# Fitting a nanobody to a CRM domain-containing protein

Our starting design was a nanobody of 116 residues, which lay against the helices and adjoining loops of a CRM domain-containing protein from Verrucomicrobiota. All the structures and binding outcomes here were computed, not measured.

The target: MTLSGKDRGKIKSVLKTRKVDLKLGKKGLSSNFLDEAKKVISVDKMIKVSLDADKRKRKEQTQAFAQTLGLSHISTVGRTASFCQVDEF

The starting nanobody: QVQLQESGGGLVQAGGSLRLSCVASGRTFSQYSMVWFRQAPGKERKFVAAIWDPNAVYAESVKGRFTISRDNAKNTVHLQMNSLKPEDTAVYYCHSFNPRTGEEYWGKGTQVTVSS

Computed backbone of the complex, before any changes:
Amino acid sequence: MTLSGKDRGKIKSVLKTRKVDLKLGKKGLSSNFLDEAKKVISVDKMIKVSLDADKRKRKEQTQAFAQTLGLSHISTVGRTASFCQVDEF
Amino acid sequence: QVQLQESGGGLVQAGGSLRLSCVASGRTFSQYSMVWFRQAPGKERKFVAAIWDPNAVYAESVKGRFTISRDNAKNTVHLQMNSLKPEDTAVYYCHSFNPRTGEEYWGKGTQVTVSS
Repeated sequence: MTLSGKDRGKIKSVLKTRKVDLKLGKKGLSSNFLDEAKKVISVDKMIKVSLDADKRKRKEQTQAFAQTLGLSHISTVGRTASFCQVDEF
Repeated sequence: QVQLQESGGGLVQAGGSLRLSCVASGRTFSQYSMVWFRQAPGKERKFVAAIWDPNAVYAESVKGRFTISRDNAKNTVHLQMNSLKPEDTAVYYCHSFNPRTGEEYWGKGTQVTVSS
């Protein structure tokens, strides 16, 4: 699902100053990690996560995270990926 | 009430194949991400595959061997598991999360046992 350019810009601005909420560990996309992510999303409707140092793995993790939780991927800067629940923005 | 029900598990020899199904009831899930997790004895549940049309993603350990697919007319998600290994032995769970409402659903799981 793709957001409009105007909506995306607003969301990117808010996420730019947000601290990293979670760091993906060696266990990967475990139910425990995802349960923590669900708590953040349920309150804030957006989330910022730190991913693997390897670029190829980060791309896969980004898509898997977004698809697993039904989120829109907004941006990635370095190892940090930002996501939001689409209907709120 | 929304329910997810898995089926298709069983005992299979290494190198064999199984096809898991997850039937959703109580509402249409065509707009939602549908996810397979698995849990080996003594371990936490781990991501296996997810489908959120038109895209599918897989855990590295199953890429190339497992295929997730969706039949929206039947409100059903499948996991085709080929070239099975003993390390694939686990209870497989179907899962869906709605980030809009915070609602989440889990099936009861189906056992897959791969013997050498």

We count residues sequentially along each chain, without an antibody numbering scheme.

The nanobody used its framework as well as its three binding loops, the CDRs. In the framework, Arg45 and Phe47 made backbone-to-backbone hydrogen bonds with target Ser31 and Leu29, respectively. Binder Phe37 rested on target Ser31 and Leu34, and binder Glu44 formed a salt bridge with target Lys27.

CDR1 and CDR2 gathered around target Gln67 and Thr68. From CDR3, His95, Phe97 and Glu104 converged on target Lys38, while binder Arg100 paired with target Asp87.

## Round 1: Asn55Glu, Ala56Thr and Glu104Asp

We began with Asn55Glu and Ala56Thr in CDR2, and Glu104Asp in CDR3. In silico, affinity improved over the starting design, and all three swaps were kept.

Position 55 gave up its backbone hydrogen bond to target Gln67, while position 56 gained one to target Gln63. The shorter Asp104 kept the salt bridge with target Lys38 and added packing against it, though it remained near the like-charged target Asp35. A closer fit to the lysine may have helped, but we cannot credit any one swap.

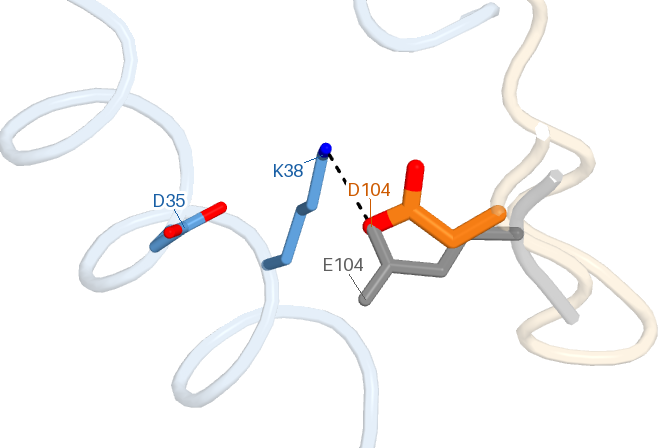
Glu104Asp beside target Asp35 and Lys38, with the old side chain gray, the new one orange and target residues blue. Here and below, any dashes link polar atoms that lie close in one sampled model; the text goes by what most predictions agree on, which may be fewer bonds.

## Round 2: Tyr32Lys

Tyr32Lys, in CDR1, was predicted to enhance affinity, and it joined the best design so far.

Neither the tyrosine nor the lysine held a steady contact with the target. Elsewhere, binder Pro99 picked up packing against target Leu71, so the effect may have been indirect. The contacts at position 32 did not explain it.

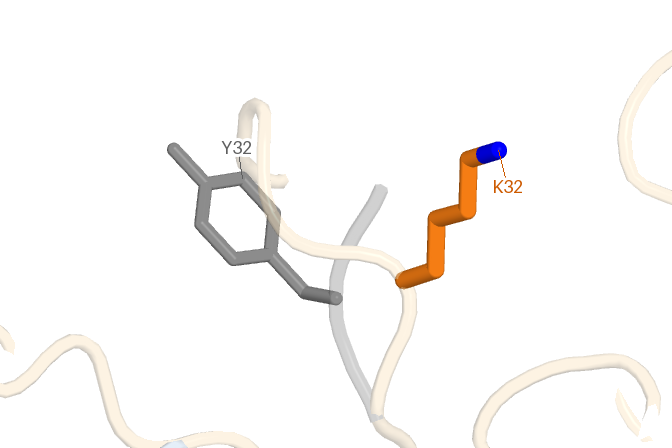
Tyr32Lys, with no target residue near enough to be drawn.

## Round 3: Val57Ser

With Val57Ser in CDR2, estimated affinity was close to that of the best design so far, and valine stayed.

Valine had lain against target Gln63, Ala64 and Gln67. Serine kept the first two contacts and hydrogen-bonded to Gln67 instead. A backbone hydrogen bond to that glutamine also appeared at binder Glu55, while one disappeared at binder Trp52. This looked like an even trade of packing for polar contacts.

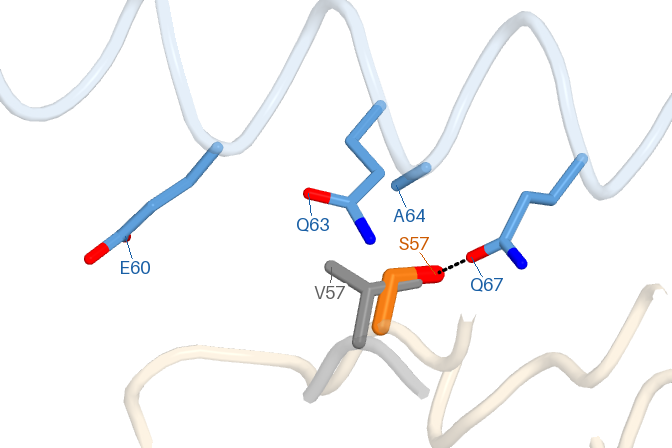
Val57Ser among target Glu60, Gln63, Ala64 and Gln67.

## Round 4: Ser33Tyr, His95Glu and Asp104Gln

Once Ser33Tyr was in CDR1, with His95Glu and Asp104Gln in CDR3, predicted affinity fell far below that of the best design so far. The swaps were dropped.

Binder Ser33 had hydrogen-bonded to the backbone of target Gln67, and binder His95 and Asp104 had both held target Lys38. The variant could not be placed reliably, so we had no new contacts to read. Crowding by the tyrosine and disruption around the lysine were both plausible causes.

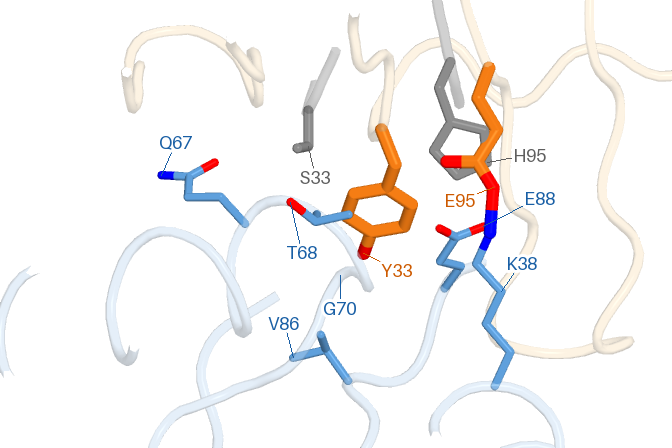
Ser33Tyr and His95Glu, with target residues including Lys38, Gln67 and Thr68.

## Round 5: Thr56Lys, Arg100Pro and Asp104Asn

Next came Thr56Lys in CDR2, with Arg100Pro and Asp104Asn in CDR3. Computed affinity declined sharply relative to the best design so far, and none was kept.

Position 56 retained its backbone bond to target Gln63, and position 100 only grazed the target before and after. Neutral Asn104 still hydrogen-bonded to target Lys38, but the salt bridge was gone. Binder Pro99 also came away from target Leu69 and Leu71, and binder Trp52 lost its backbone bond to target Gln67. The missing charge, or a loop stiffened by consecutive prolines, might have been responsible.

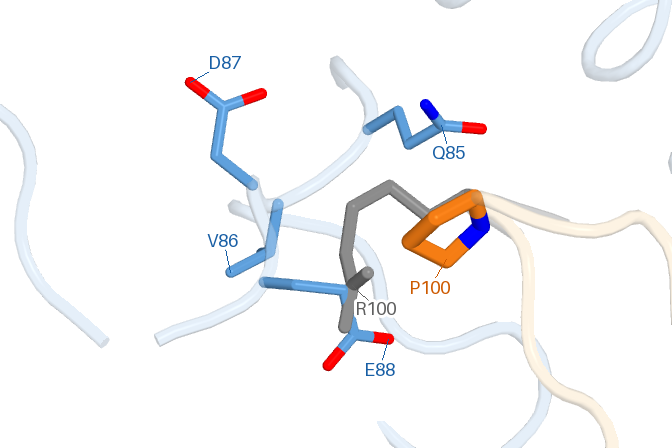
Arg100Pro near target Gln85, Val86, Asp87 and Glu88.

## Round 6: Ser33Gly

Ser33Gly, in CDR1, was predicted to preserve affinity, leaving the best design so far unchanged.

Without a side chain, position 33 lost its hydrogen bond to the backbone of target Gln67. Binder Ala50 gained packing on that glutamine, while binder Pro99 lost it on target Leu71. The serine's bond was apparently either worth little or easily compensated.

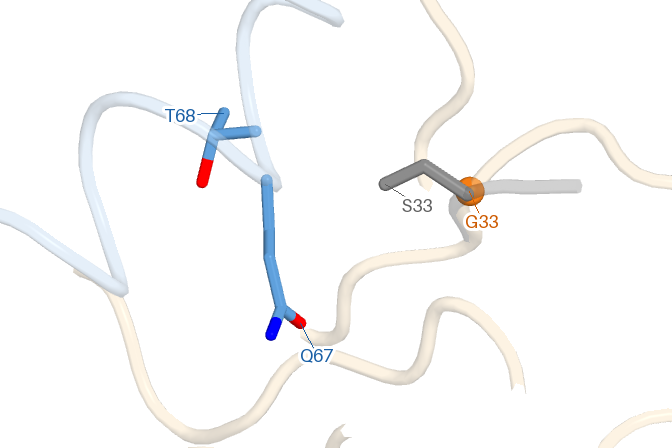
Ser33Gly beside target Gln67 and Thr68.

## Round 7: His95Lys

For His95Lys, in CDR3, affinity was estimated to be far lower than that of the best design so far, so histidine stayed.

The histidine had hydrogen-bonded to target Lys38, and the variant gave no trustworthy binding arrangement. An uncharged histidine can accept a hydrogen bond from lysine. A second lysine would normally be positive, so the swap probably replaced a partner with a repelling neighbour.

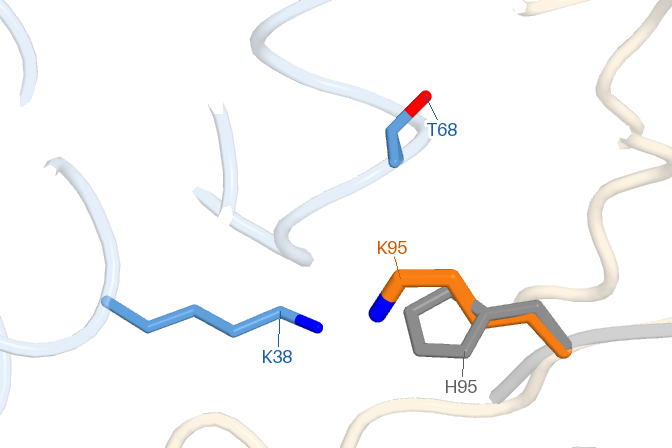
His95Lys laid onto the earlier design's pose, with target Lys38 and Thr68.

## Round 8: Gln31His

With Gln31His in CDR1, affinity was expected to be about unchanged, and the swap was not carried forward.

Neither side chain engaged the target consistently, which suggested that this part of the loop contributed little directly.

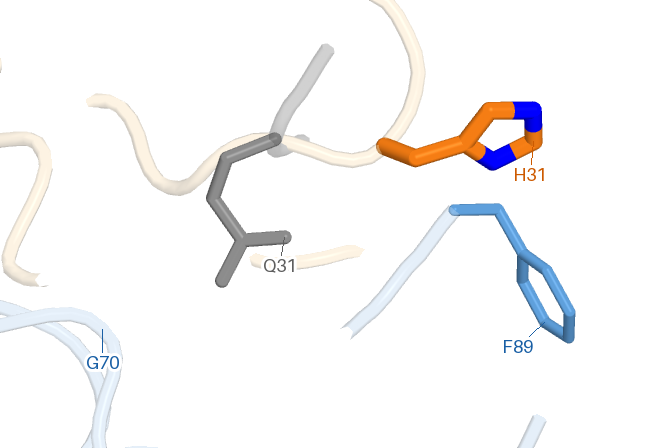
Gln31His, with target Gly70 and Phe89.

## Round 9: Val35Leu

The modelled affinity of Val35Leu, in CDR1, dropped steeply against the best design so far, and the swap was discarded.

Valine had sat against target Thr68, whereas the leucine variant found no dependable placement. Leucine is also hydrophobic, but it is one carbon larger and branches farther from the backbone. The likely lesson was that this spot had little room to spare.

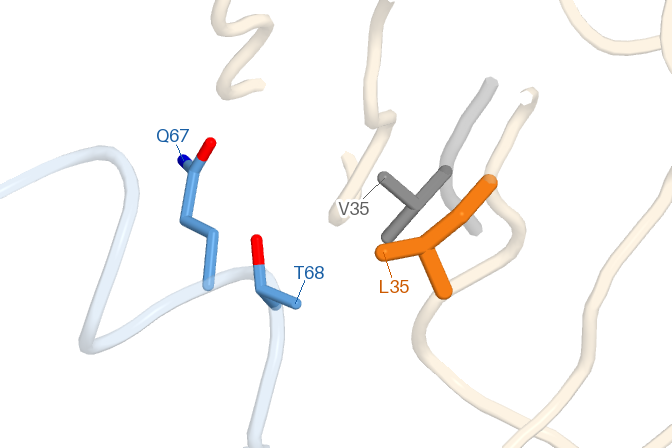
Val35Leu next to target Gln67 and Thr68.

## Round 10: Ile51Ser, Val57Leu and His95Tyr

Ile51Ser and Val57Leu in CDR2 arrived with His95Tyr in CDR3. The set was predicted to lower affinity greatly, and the best design so far stood.

Binder Ile51 had only brushed target Gln67, binder Val57 had packed along that helix, and binder His95 had bonded to target Lys38. The new complex was too uncertain to interpret. Losing the histidine was a reasonable suspect after round 7, though either CDR2 swap could have contributed.

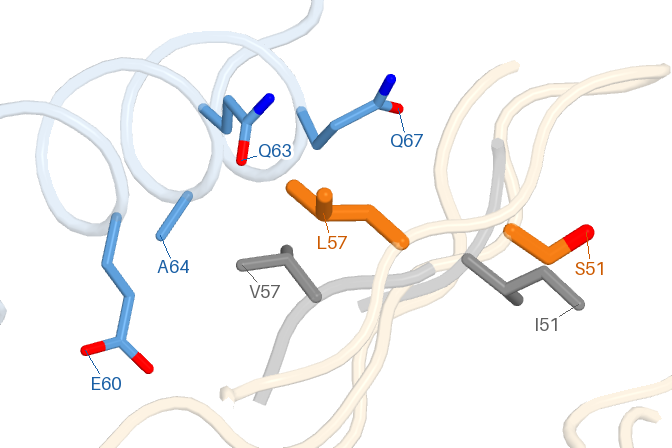
Val57Leu and Ile51Ser, with target Glu60, Gln63, Ala64 and Gln67.

## Round 11: Phe97Leu

Phe97Leu, in CDR3, had an estimated affinity far below that of the best design so far, and it was set aside.

The phenylalanine had spanned target Lys38 and Leu69, but leucine reached only Leu69. Despite a few gains elsewhere, binder His95 lost its hydrogen bond to target Lys38, and binder Glu44 its salt bridge with target Lys27. The broad ring may have held the hydrocarbon stem of Lys38 in position for its polar partners.

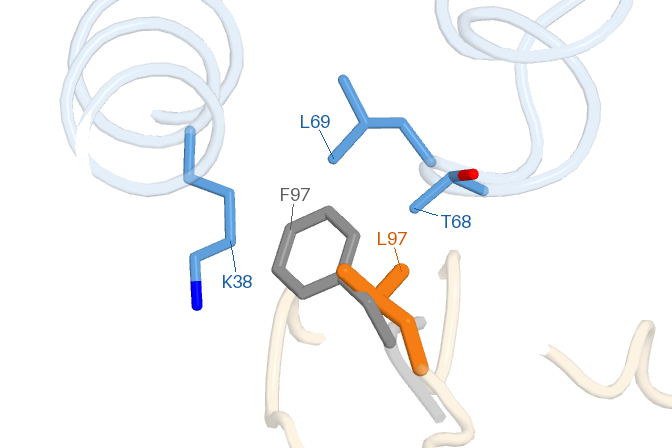
Phe97Leu among target Lys38, Thr68 and Leu69.

## Round 12: Ser33Asn

Once Ser33Asn was in CDR1, predicted affinity was higher, and this became the best design so far.

Serine had bonded to the backbone of target Gln67 alone. Asparagine reached the backbones of both Gln67 and Thr68, and it packed against target Phe89, as binder Lys32 and Trp52 now did too. Its longer reach and amide group seemed to suit this exposed backbone, although binder Pro99 lost contact with target Leu71.

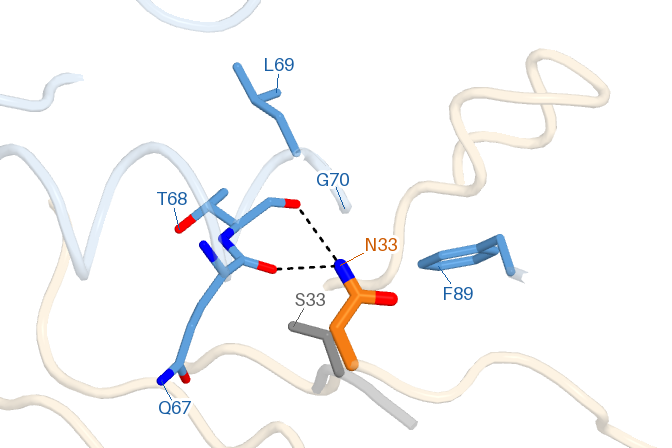
Ser33Asn with target Gln67, Thr68, Leu69, Gly70 and Phe89.

## Round 13: Asp53Asn

For Asp53Asn, in CDR2, affinity in silico was on par with the best design so far, and aspartate remained.

Neither residue had a lasting target contact, so the charge here seemed unimportant. Binder Phe47 lost its packing on target Leu29 without an evident cost.

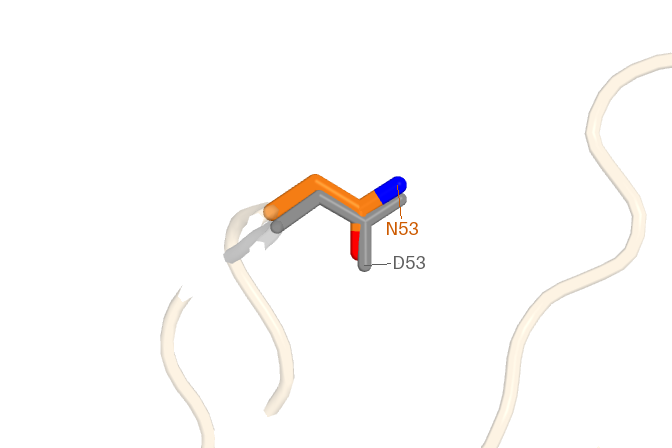
Asp53Asn, with no target residue within drawing distance.

## Round 14: Asp53Asn, Val57Ser and Gly102Ala

Asp53Asn and Val57Ser in CDR2, together with Gly102Ala in CDR3, were predicted to maintain affinity. None was adopted.

Position 53 still made no steady contact, and the new Ala102 merely skimmed target Ser42. Binder Ser57 kept packing on target Ala64 and hydrogen-bonded to target Gln67. Binder Lys32 and Asn33 slipped off target Phe89, so gains and losses may have cancelled.

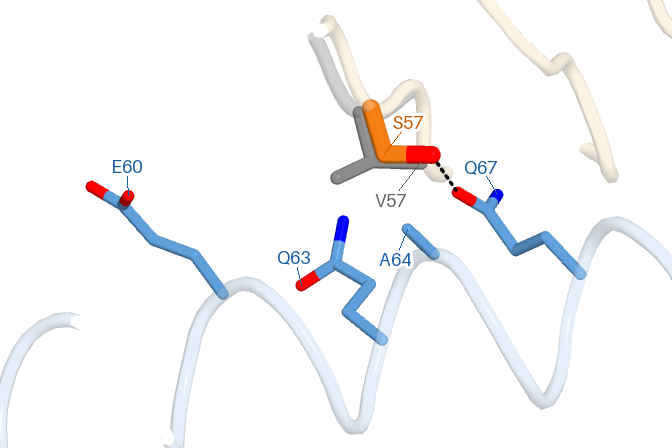
Val57Ser beside target Glu60, Gln63, Ala64 and Gln67.

## Round 15: Trp52Met, Asp53Asn and Val57Ser

With Trp52Met, Asp53Asn and Val57Ser all in CDR2, estimated affinity was near that of the best design so far, which held its place.

Tryptophan had covered target Gln67, Gly70, Val86 and Phe89. The slimmer methionine covered only the first two and lacked the backbone bond to Gln67. The other two swaps behaved as in round 14, and binder Pro99 gained a backbone bond to target Lys45. In this company, the large ring appeared dispensable.

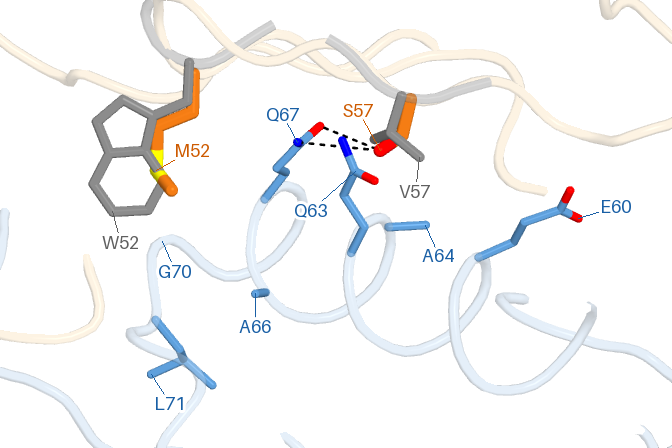
Trp52Met and Val57Ser, with target residues including Ala64, Gln67 and Gly70.

## Round 16: Ser30Ile, Trp52Met and Val57Ser

Once Ser30Ile in the binder's CDR1 accompanied Trp52Met and Val57Ser, expected affinity was essentially that of the best design so far. These swaps were also left behind.

Binder position 30 had no stable target contact with either side chain. Met52 again covered less surface than tryptophan, and Ser57 again exchanged some packing for hydrogen bonds to target Gln67, supporting the idea that these CDR2 positions had some latitude.

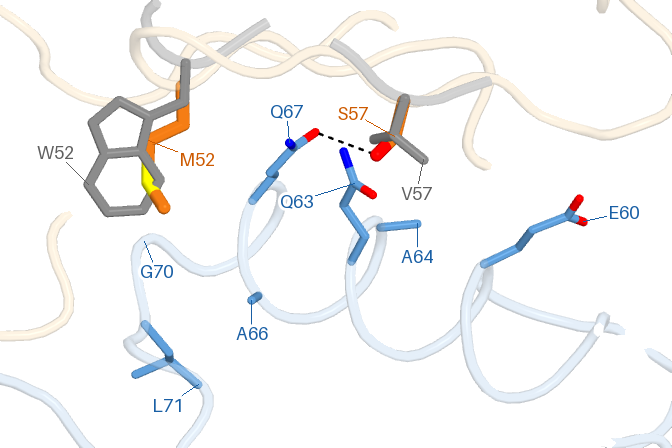
Trp52Met and Val57Ser near target Gln63, Ala64, Gln67 and Gly70.

## Round 17: Val57Ser

Val57Ser then returned alone, now with Asn33 in the binder. Its computed affinity was level with the best design so far, and valine was retained.

As in round 3, serine packed against target Gln63 and Ala64 and bonded to target Gln67, while a backbone bond to that glutamine shifted from binder Trp52 to Glu55. Hydrogen bonds must repay the cost of shedding water, which may be why these brought no net gain.

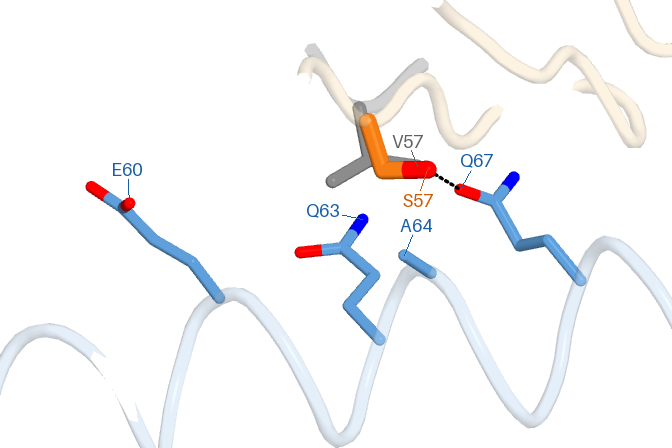
Val57Ser facing target Glu60, Gln63, Ala64 and Gln67.

## Round 18: Phe97Val

Phe97Val, in CDR3, was predicted to weaken binding severely relative to the best design so far, and phenylalanine stayed.

Like leucine, valine kept the contact with target Leu69 and lost the one with target Lys38. Binder Asn33 also parted from target Phe89. Two smaller aliphatic residues had now fared alike, suggesting that hydrophobicity alone was insufficient here.

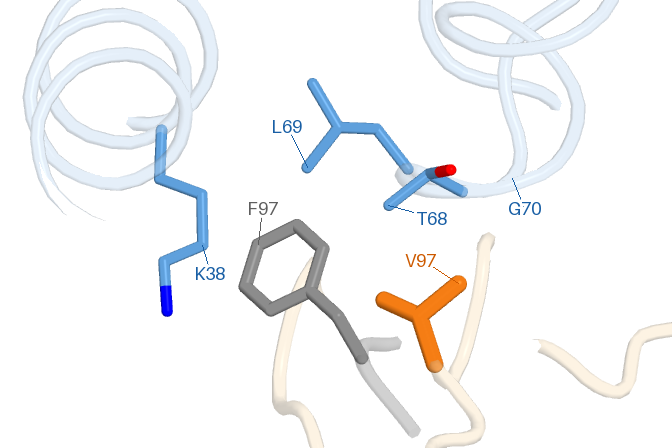
Phe97Val with target Lys38, Thr68, Leu69 and Gly70.

## The design that emerged

The best design overall came from round 12 and carried Tyr32Lys, Ser33Asn, Asn55Glu, Ala56Thr and Glu104Asp. It was predicted to bind far better than the start, with a confidently modelled interface.

Its sequence: QVQLQESGGGLVQAGGSLRLSCVASGRTFSQKNMVWFRQAPGKERKFVAAIWDPETVYAESVKGRFTISRDNAKNTVHLQMNSLKPEDTAVYYCHSFNPRTGEDYWGKGTQVTVSS

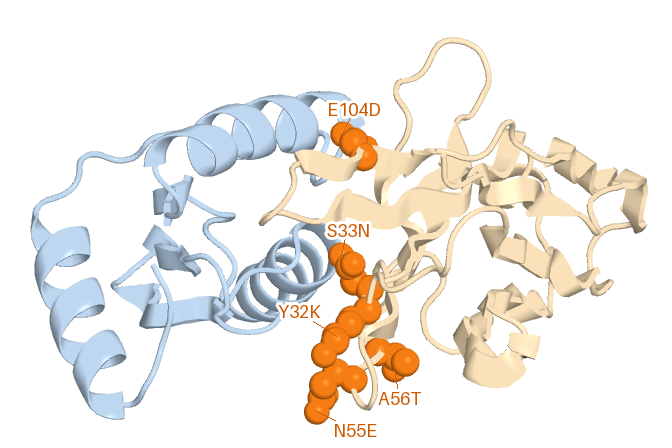
The whole final complex, with the target pale blue, the binder pale orange and side chains that differ from the start as orange spheres.

## What this target wanted from a binder

The predictions favored surrounding target Lys38 with three binder partners: a hydrogen-bonding histidine at 95, an aromatic ring at 97 and a carboxylate at 104, although 104 was never changed alone. Near target Gln67 and Thr68, they favored asparagine at binder position 33 to reach the backbone, and compact valine at 35. Lysine was preferred to tyrosine at 32, for unclear reasons. Framework Phe37, Glu44, Arg45 and Phe47 held the target stretch from Lys27 to Leu34, but were never varied.

There was latitude at binder positions 30, 31, 53 and 102. Serine could stand in at 57, as could methionine at 52 alongside other swaps, with no predicted gain.

The swaps to avoid were a positive charge at 95, a smaller aliphatic residue at 97 and the longer leucine at 35. Tyrosine at 33, proline at 100 and neutral amides at 104 also deserved caution, though they were disfavored only in combinations.